A two-helix minibinder against a Cytobacillus phosphoribosyltransferase family protein

We began with a 69-residue minibinder whose two helices lay against a patch of loops and helices on a phosphoribosyltransferase family protein from Cytobacillus. Every structure and every shift in binding described here was predicted by a computer model, and none was measured.

The target sequence: MFKAFFKNRQHAGELLFRKINKLADEKLMVVAIPNGGVEVVKPIYKNLKNSTFHLVISKKIPLIGAPYIGIGSISNNFEEVNHIRIDTLKLSQKIISQSRSITKRIIDHKEEIFSSHLLPNNSLYDKDVLLIDDGIASGFTIVAAIKEIKKLSPRRIIVAAPIIYAPTKKIINSMVSDLFYVEASNDKKFVVDKFYEDFDKVPDERVLNIINEM

The starting design: SKEEKKEIKEEYKEYLEINKELDKQFKKLIKEPKKDGDDDLLEELMELYKIFKKDKKQFKKEYKELLSS

In silico complex, binder last:
């Protein structure tokens, strides 16, 4: 029976900070992918003396009829499609379109709720971005978020997550300046949830409460 | 509200219809003859089908919770 590596997202954030503590005195724009990424950021951000906090919305596209299976990710301006999975399952355009439409509605709602905390939609010239999520599996969600940030022309993007699927490192390293993690796994059955004892869904209200405490 | 519960029930009906179609598709794809070197494809299909079956159980639980609130 496998033991989870992290107790919860707060514990994972504490361990992740140990990997990035050399950044503590740098001036950073800390960007979380809600909802779970905000819980990871909480213990990190309190130790980042010169930093600001922001959100970038990027969501897995749950397959209609099987929502725990993802077929890609959508951010505000980008879509990352899992073409291999779509081809493997021989999904119809109708099912893909329905799945996409539901996800876009969720994104619109989150943009409304989190509007005052979103990453500013203006140039990030000479800014260093630290992008954090609670785990990186196939990478579609983080890649869409990276593209949202790159559109604003930052000086550099640093990605950090407590757990990463090891094959995904190459794609991320090609897009960003640095990648930090506590643990990586080559397990073909990789699921972020497996590495956490507690990986409960984080409601929007809890995200807002955490942000207000920071 | 009565309108929210009606929408939830209709959404669940659509979920069940598509879930049934996906189940047939999974079974068909797993049983199809595979080309040489396609063992990785079969392994991925079988793993996704395991996720699919767990998904159905979890979604039914969530649906019942939404109706009771």
């Amino acid at each position: 029976m496998f033991k989870a590596f992290f107790k919860n997202r707060q514990h994972a954030g504490e361990l992740l900070f140990r990997k990035i503590n050399k950044l503590a005195d740098e001036k950073l724009m800390v960007v979380a992918i809600p909802n779970g990424g905000v819980e990871v950021v909480k213990p990190i951000y309190k130790n980042l003396k010169n930093s600001t906090f922001h959100l970038v919305i990027s969501k897995k596209i749950p397959l209609i009829g099987a929502p725990y299976i993802g077929i890609g990710s959508i951010s505000n301006n980008f879509e990352e499609v899992n073409h291999i999975r779509i081809d493997t399952l021989k999904l119809s355009q109708k099912i893909i379109s329905q799945s996409r439409s539901i996800t876009k509605r969720i994104i619109d709602h989150k943009e409304e709720i989190f509007s005052s905390h979103l990453l500013p939609n203006n140039s990030l010239y000479d800014k260093d971005v630290l992008l954090i999520d609670d785990g990186i599996a196939s990478g579609f969600t983080i890649v869409a978020a990276i593209k949202e940030i790159k559109k604003l022309s930052p000086r550099r993007i640093i990605v950090a997550a407590p757990i990463i699927y090891a094959p995904t490192k190459k794609i991320i390293n090609s897009m960003v300046s640095d990648l930090f993690y506590v643990e990586a796994s080559n397990d073909k059955k990789f699921v972020v949830d497996k590495f956490y004892e507690d990986f409960d869904k984080v409601p929007d209200e809890r995200v807002l409460n955490i942000i207000n405490e920071m | 509200s009565k309108e929210e519960k009606k929408e939830i029930k209709e959404e669940y009906k659509e979920y069940l219809e598509i879930n049934k179609e996906l189940d047939k598709q999974f079974k068909k794809l797993i049983k199809e003859p595979k080309k040489d070197g396609d063992d990785d494809l079969l392994e991925e299909l079988m793993e996704l089908y395991k996720i699919f079956k767990k998904d159905k159980k979890q979604f039914k639980k969530e649906y019942k919770e939404l109706l009771s609130s």

The binder's first helix ran along the target loop from L63 to I69 and reached the target's L89 and K90. Its second helix met the same loop around Y68, along with the target's R85, T88, L89 and K189. Each round mutated the reference, meaning the best design so far, and was compared with it.

Round one made I51V/F52W in the binder's second helix. I51 had only grazed the target's Y68 and I69, while F52 had packed against A66 and I69. The calculation strongly disfavored the pair, and no reliable bound pose emerged. Tryptophan may have been too bulky beside the loop, but the valine could have contributed too.

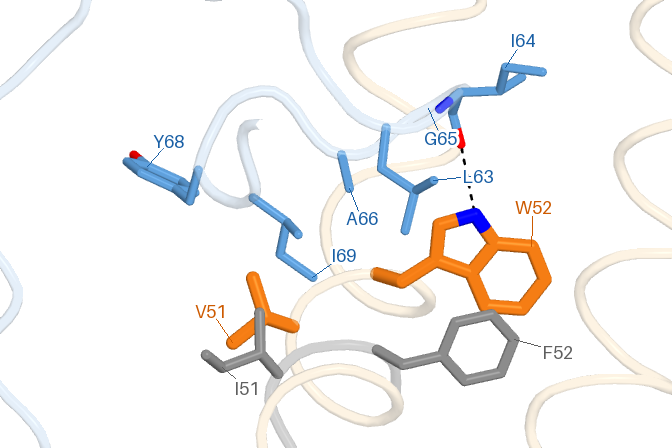
I51V/F52W near the target's A66, Y68 and I69, with old side chains in gray, new ones in orange and target residues in blue. These views use one predicted model apiece and draw its polar contacts as dashes; the text goes by what most predictions agree on, which may be fewer bonds.

Round two tried E14I/L22M in the first helix. E14 had hydrogen-bonded to the target's Q98, and L22 had rested on its L63 and G65. This was computed to be unfavorable. Isoleucine, whose side chain cannot hydrogen-bond, found no lasting partner, and methionine kept only L63. Either loss could have mattered.

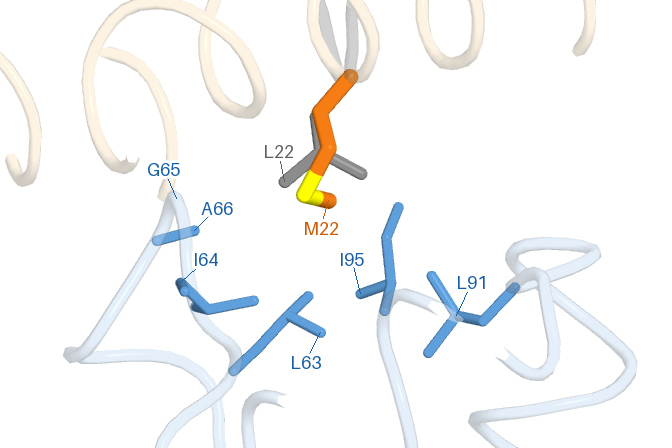
L22M beside the target's L63, G65 and I95.

In round three, L41N replaced a second-helix leucine that packed on the target's T88. The calculation was essentially indifferent, so the reference stayed. Asparagine hardly reached T88. Elsewhere, the binder's Q25 gained a hydrogen bond to the target's K90 backbone, and its F26 lost the target's I69. The leucine's contact seemed dispensable.

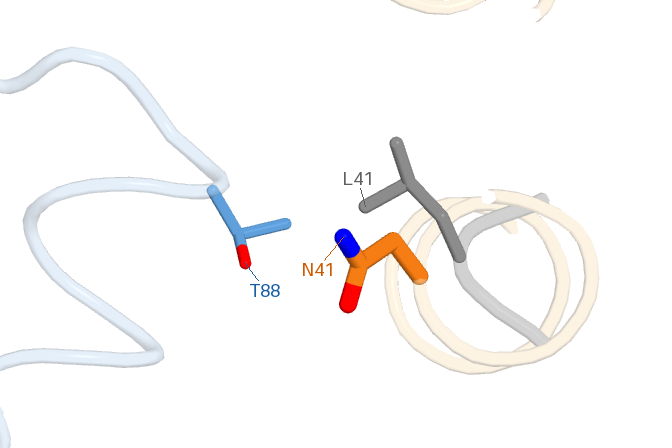
L41N next to the target's T88.

Round four combined L45H/F52L, changing a leucine that lay on the target's T88 and the phenylalanine on its A66 and I69. The result was computed to be highly unfavorable, and the binder could not be placed with confidence. A more polar histidine and the loss of an aromatic ring might each have weakened the packing. Both replacements of F52 had now fared badly, though neither was tested alone.

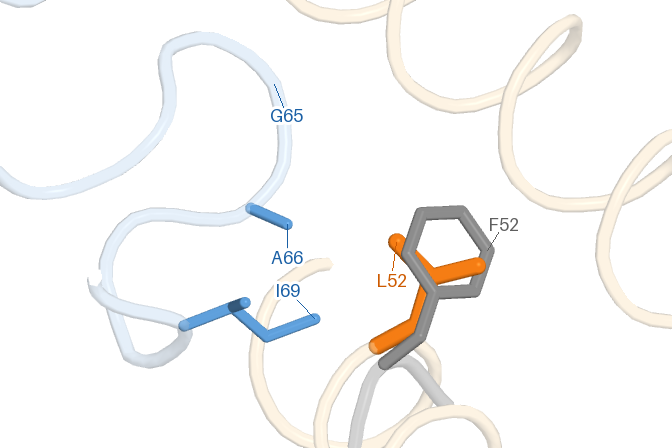
F52L facing the target's G65, A66 and I69.

Round five brought E47Q/D55M to the second helix. E47 had lain against the target's K189. D55 had touched its A66, P67 and Y68 and hydrogen-bonded to the Y68 backbone. The pair was heavily disfavored by the calculation, with no dependable pose. Methionine could not replace the aspartate's backbone bond, and glutamine removed a negative charge beside a lysine, so both were plausible causes.

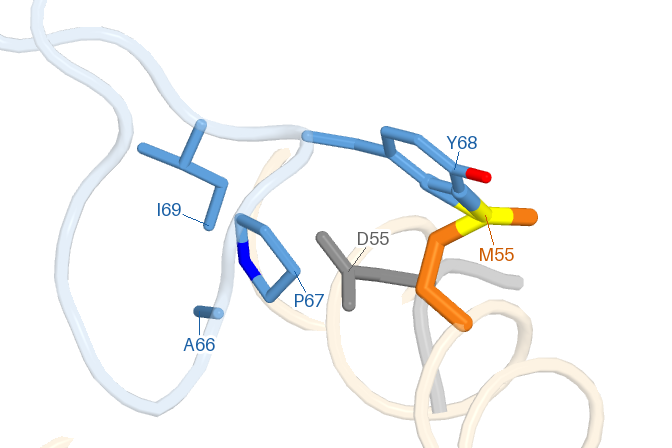
D55M along the target's A66, P67, Y68 and I69.

Round six made Q58D, at a second-helix residue that packed on the target's Y68. The calculation favored it, and it became the reference. Aspartate kept the packing and added a hydrogen bond to Y68. Meanwhile the binder's E62 lost its own bond to that tyrosine, and its Y15 and F59 left the target's P67. One well-placed polar contact apparently outweighed those losses.

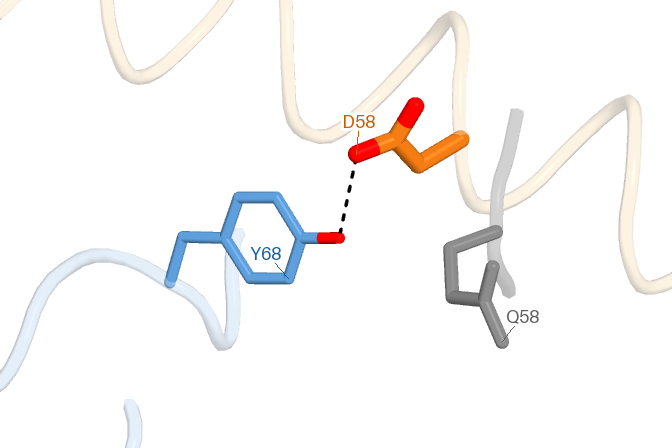
Q58D beside the target's Y68.

In round seven, L29E altered a first-helix leucine that sat on the target's L89 and K90. This was computed to be very unfavorable. Glutamate still touched K90 but lost L89, and the binder's E32 lost its salt bridge to K90. An acid near a lysine can look attractive, but this position probably needed a nonpolar side chain to cover L89.

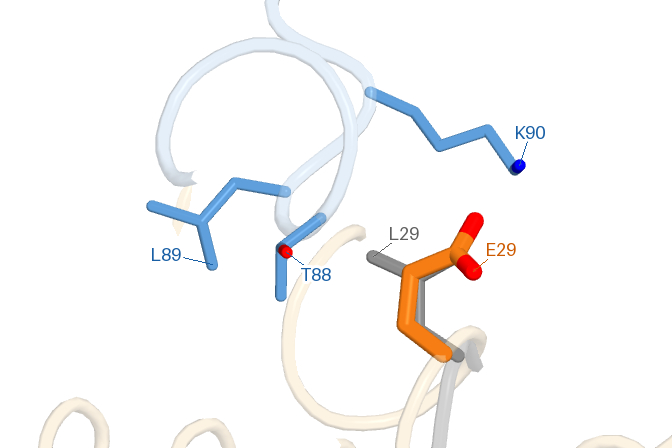
L29E near the target's T88, L89 and K90.

Round eight tested L22M alone, at the leucine touching the target's L63 and G65. It was disfavored by the calculation. Methionine held L63 and reached A66 but, as in round two, gave up G65. Branched leucine likely fitted against this glycine better than a longer, more flexible chain.

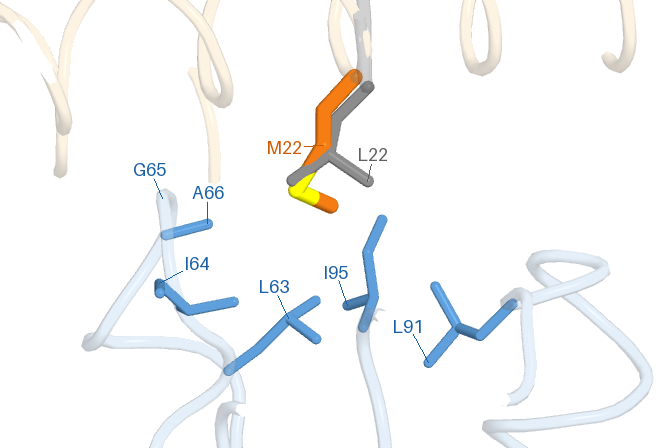
L22M among the target's L63, G65, A66 and I95.

Round nine returned to the leucine on the target's T88 with L41F. The calculation disfavored the change. Phenylalanine touched T88, but the binder's neighboring L45 no longer did. Since asparagine had been tolerated, the trouble was perhaps bulk that displaced a useful neighbor.

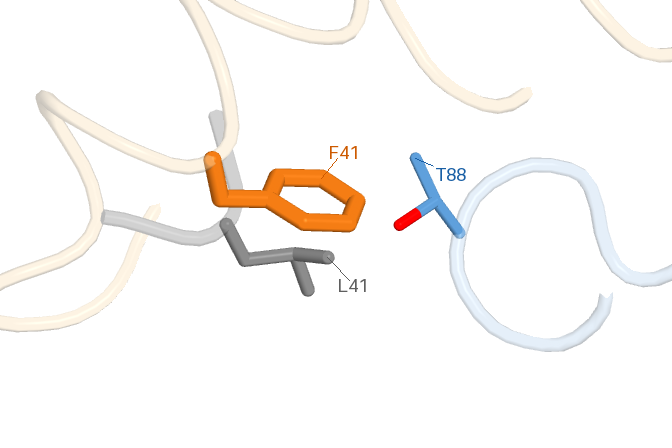
L41F against the target's T88.

Round ten made Q25D in the first helix, where glutamine hydrogen-bonded to the backbone of the target's L89. The mutation was computed to be unfavorable. Aspartate made no persistent contact. It is shorter and lacks the amide hydrogens that can bond to a backbone carbonyl, which probably explains the loss.

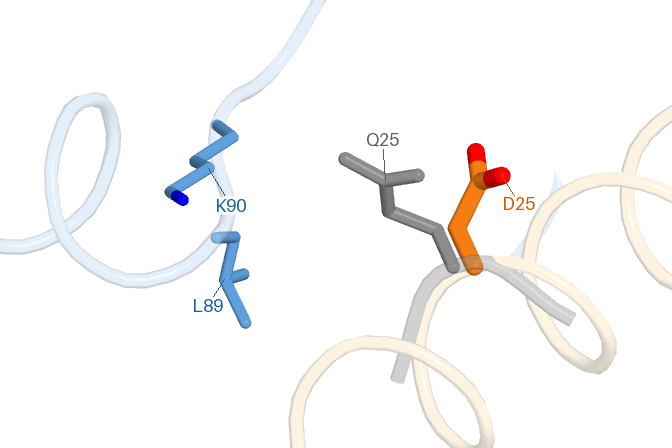
Q25D near the target's L89 and K90.

In round eleven, D58E lengthened the aspartate that packed on and hydrogen-bonded to the target's Y68. The calculation disfavored the longer acid. The packing remained but the bond disappeared, although the binder's Y15 and F59 regained the target's P67. Glutamine and glutamate had both missed this bond, suggesting that aspartate's short reach mattered and charge alone was not enough.

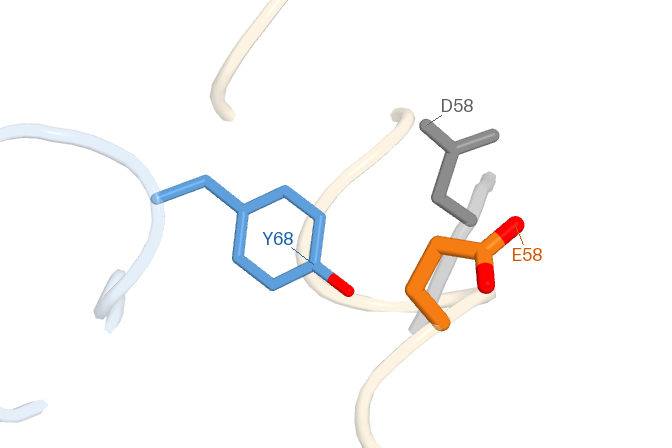
D58E beside the target's Y68.

Round twelve introduced E14A/F59T, one mutation in each helix. Neither old residue had a steady hold on the target in the current reference. The pair was computed to be favorable and was carried forward. Alanine made no lasting contact, and threonine just brushed the target's P67. The contacts did not explain the gain, and neither mutation could be credited separately.

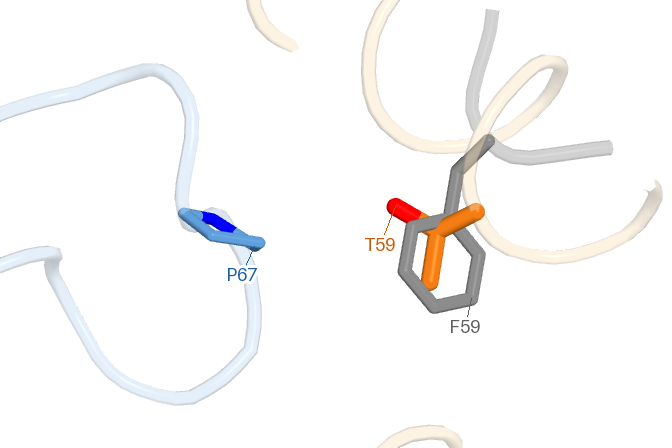
F59T near the target's P67.

Round thirteen joined Q25D/K54W. Q25 now hydrogen-bonded to the target's backbone at both L89 and K90, while K54, in the second helix, skimmed its Y68. The calculation strongly disfavored this combination. Neither new residue engaged the target consistently. Losing the glutamine's bonds probably hurt, as in round ten, but the tryptophan's share was unclear.

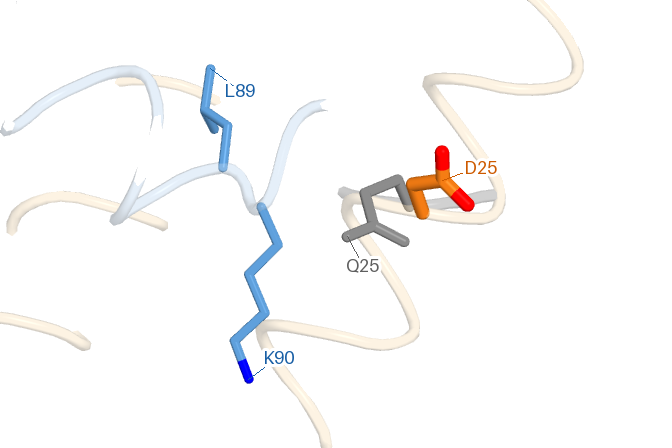
Q25D opposite the target's L89 and K90.

Round fourteen made E17D, shortening a first-helix glutamate with no regular target partner. The change was computed to be roughly neutral and was not kept. Aspartate found no partner either, consistent with a position that contributed little in that pose.

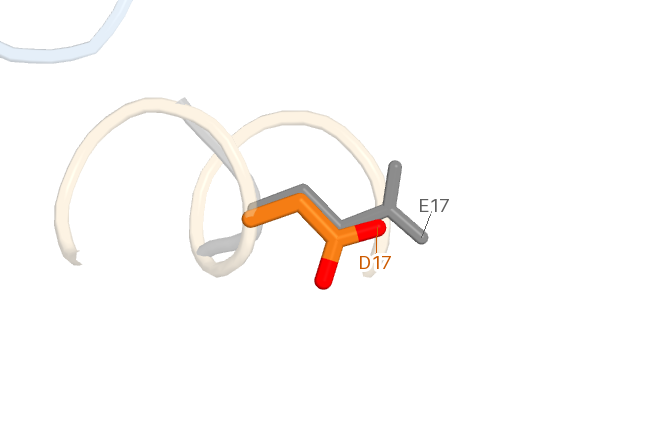
E17D, with no target residue close enough to be drawn.

In round fifteen, I18A trimmed a first-helix isoleucine that packed on the target's I64 and G65. It was favored by the calculation and became the reference. Alanine kept only I64, and the binder's L22 lost the target's L63. However, the binder's Y15 regained P67, its N19 packed on G65, and its E21 formed a hydrogen bond to S92. The smaller side chain may have let the helix settle more snugly against the target.

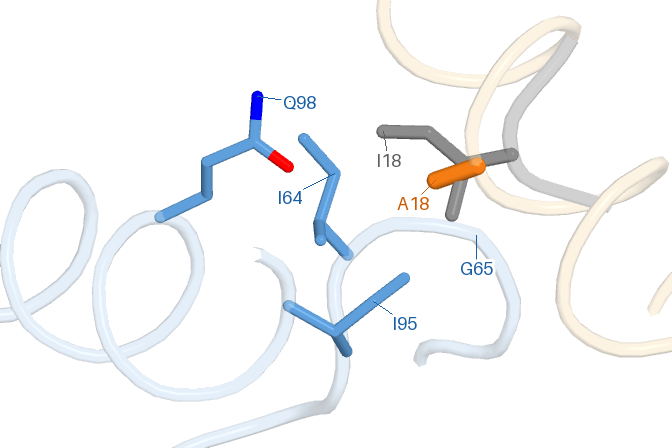
I18A near the target's I64, G65, I95 and Q98.

Round sixteen tried Y15H/L42A. Y15 had spanned the target's G65 and P67, while L42, in the second helix, had no stable target contact. The pair was computed to be unfavorable. Histidine kept only G65, alanine stayed out of contact, and the binder's E21 lost its bond to the target's S92, although its L22 and L48 picked up L63 and I69, respectively. The smaller ring may have covered the loop less well, but an indirect effect of L42A remained possible.

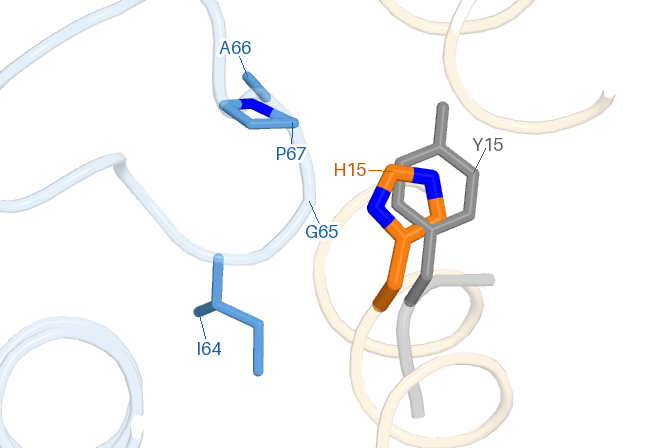
Y15H along the target's G65, A66 and P67.

The best design was therefore the one from round fifteen, carrying E14A/I18A/Q58D/F59T. The calculation favored it by a wide margin over the start, and its interface was predicted with confidence.

Its sequence: SKEEKKEIKEEYKAYLEANKELDKQFKKLIKEPKKDGDDDLLEELMELYKIFKKDKKDTKKEYKELLSS

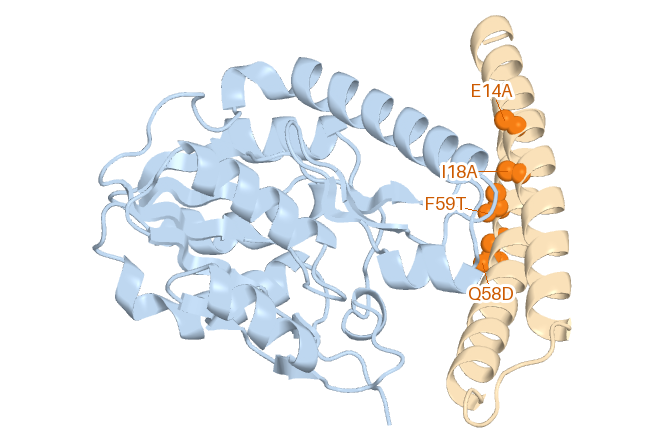
The final complex, with the target in pale blue, the binder in pale orange and the side chains of E14A/I18A/Q58D/F59T as orange spheres.

So what did the predictions favor against this target? Along the target loop from I64 to I69, they favored close packing from the binder's first helix, with a small alanine at 18, leucine over methionine at 22, and Y15 and N19 alongside. From the second helix, aspartate at 58 bonded to the target's Y68, with D55 holding its backbone and F52 resting on A66. The case for keeping Y15, F52 and D55 came only from their contacts and from paired mutations.

Around the target's T88, L89 and K90, the predictions favored a nonpolar leucine at binder position 29 and a glutamine at 25 that could reach the backbone, with F26, L45 and L48 completing the packing. In the final model, the binder's E17, E32 and E47 formed salt bridges with the target's K94, K90 and K189, respectively, and its E21 bonded to S92, although the value of those contacts was never isolated. The changes to avoid, by these calculations, were an acid at binder position 25 or 29, methionine at 22, a bulky ring at 41 and a longer side chain at 58.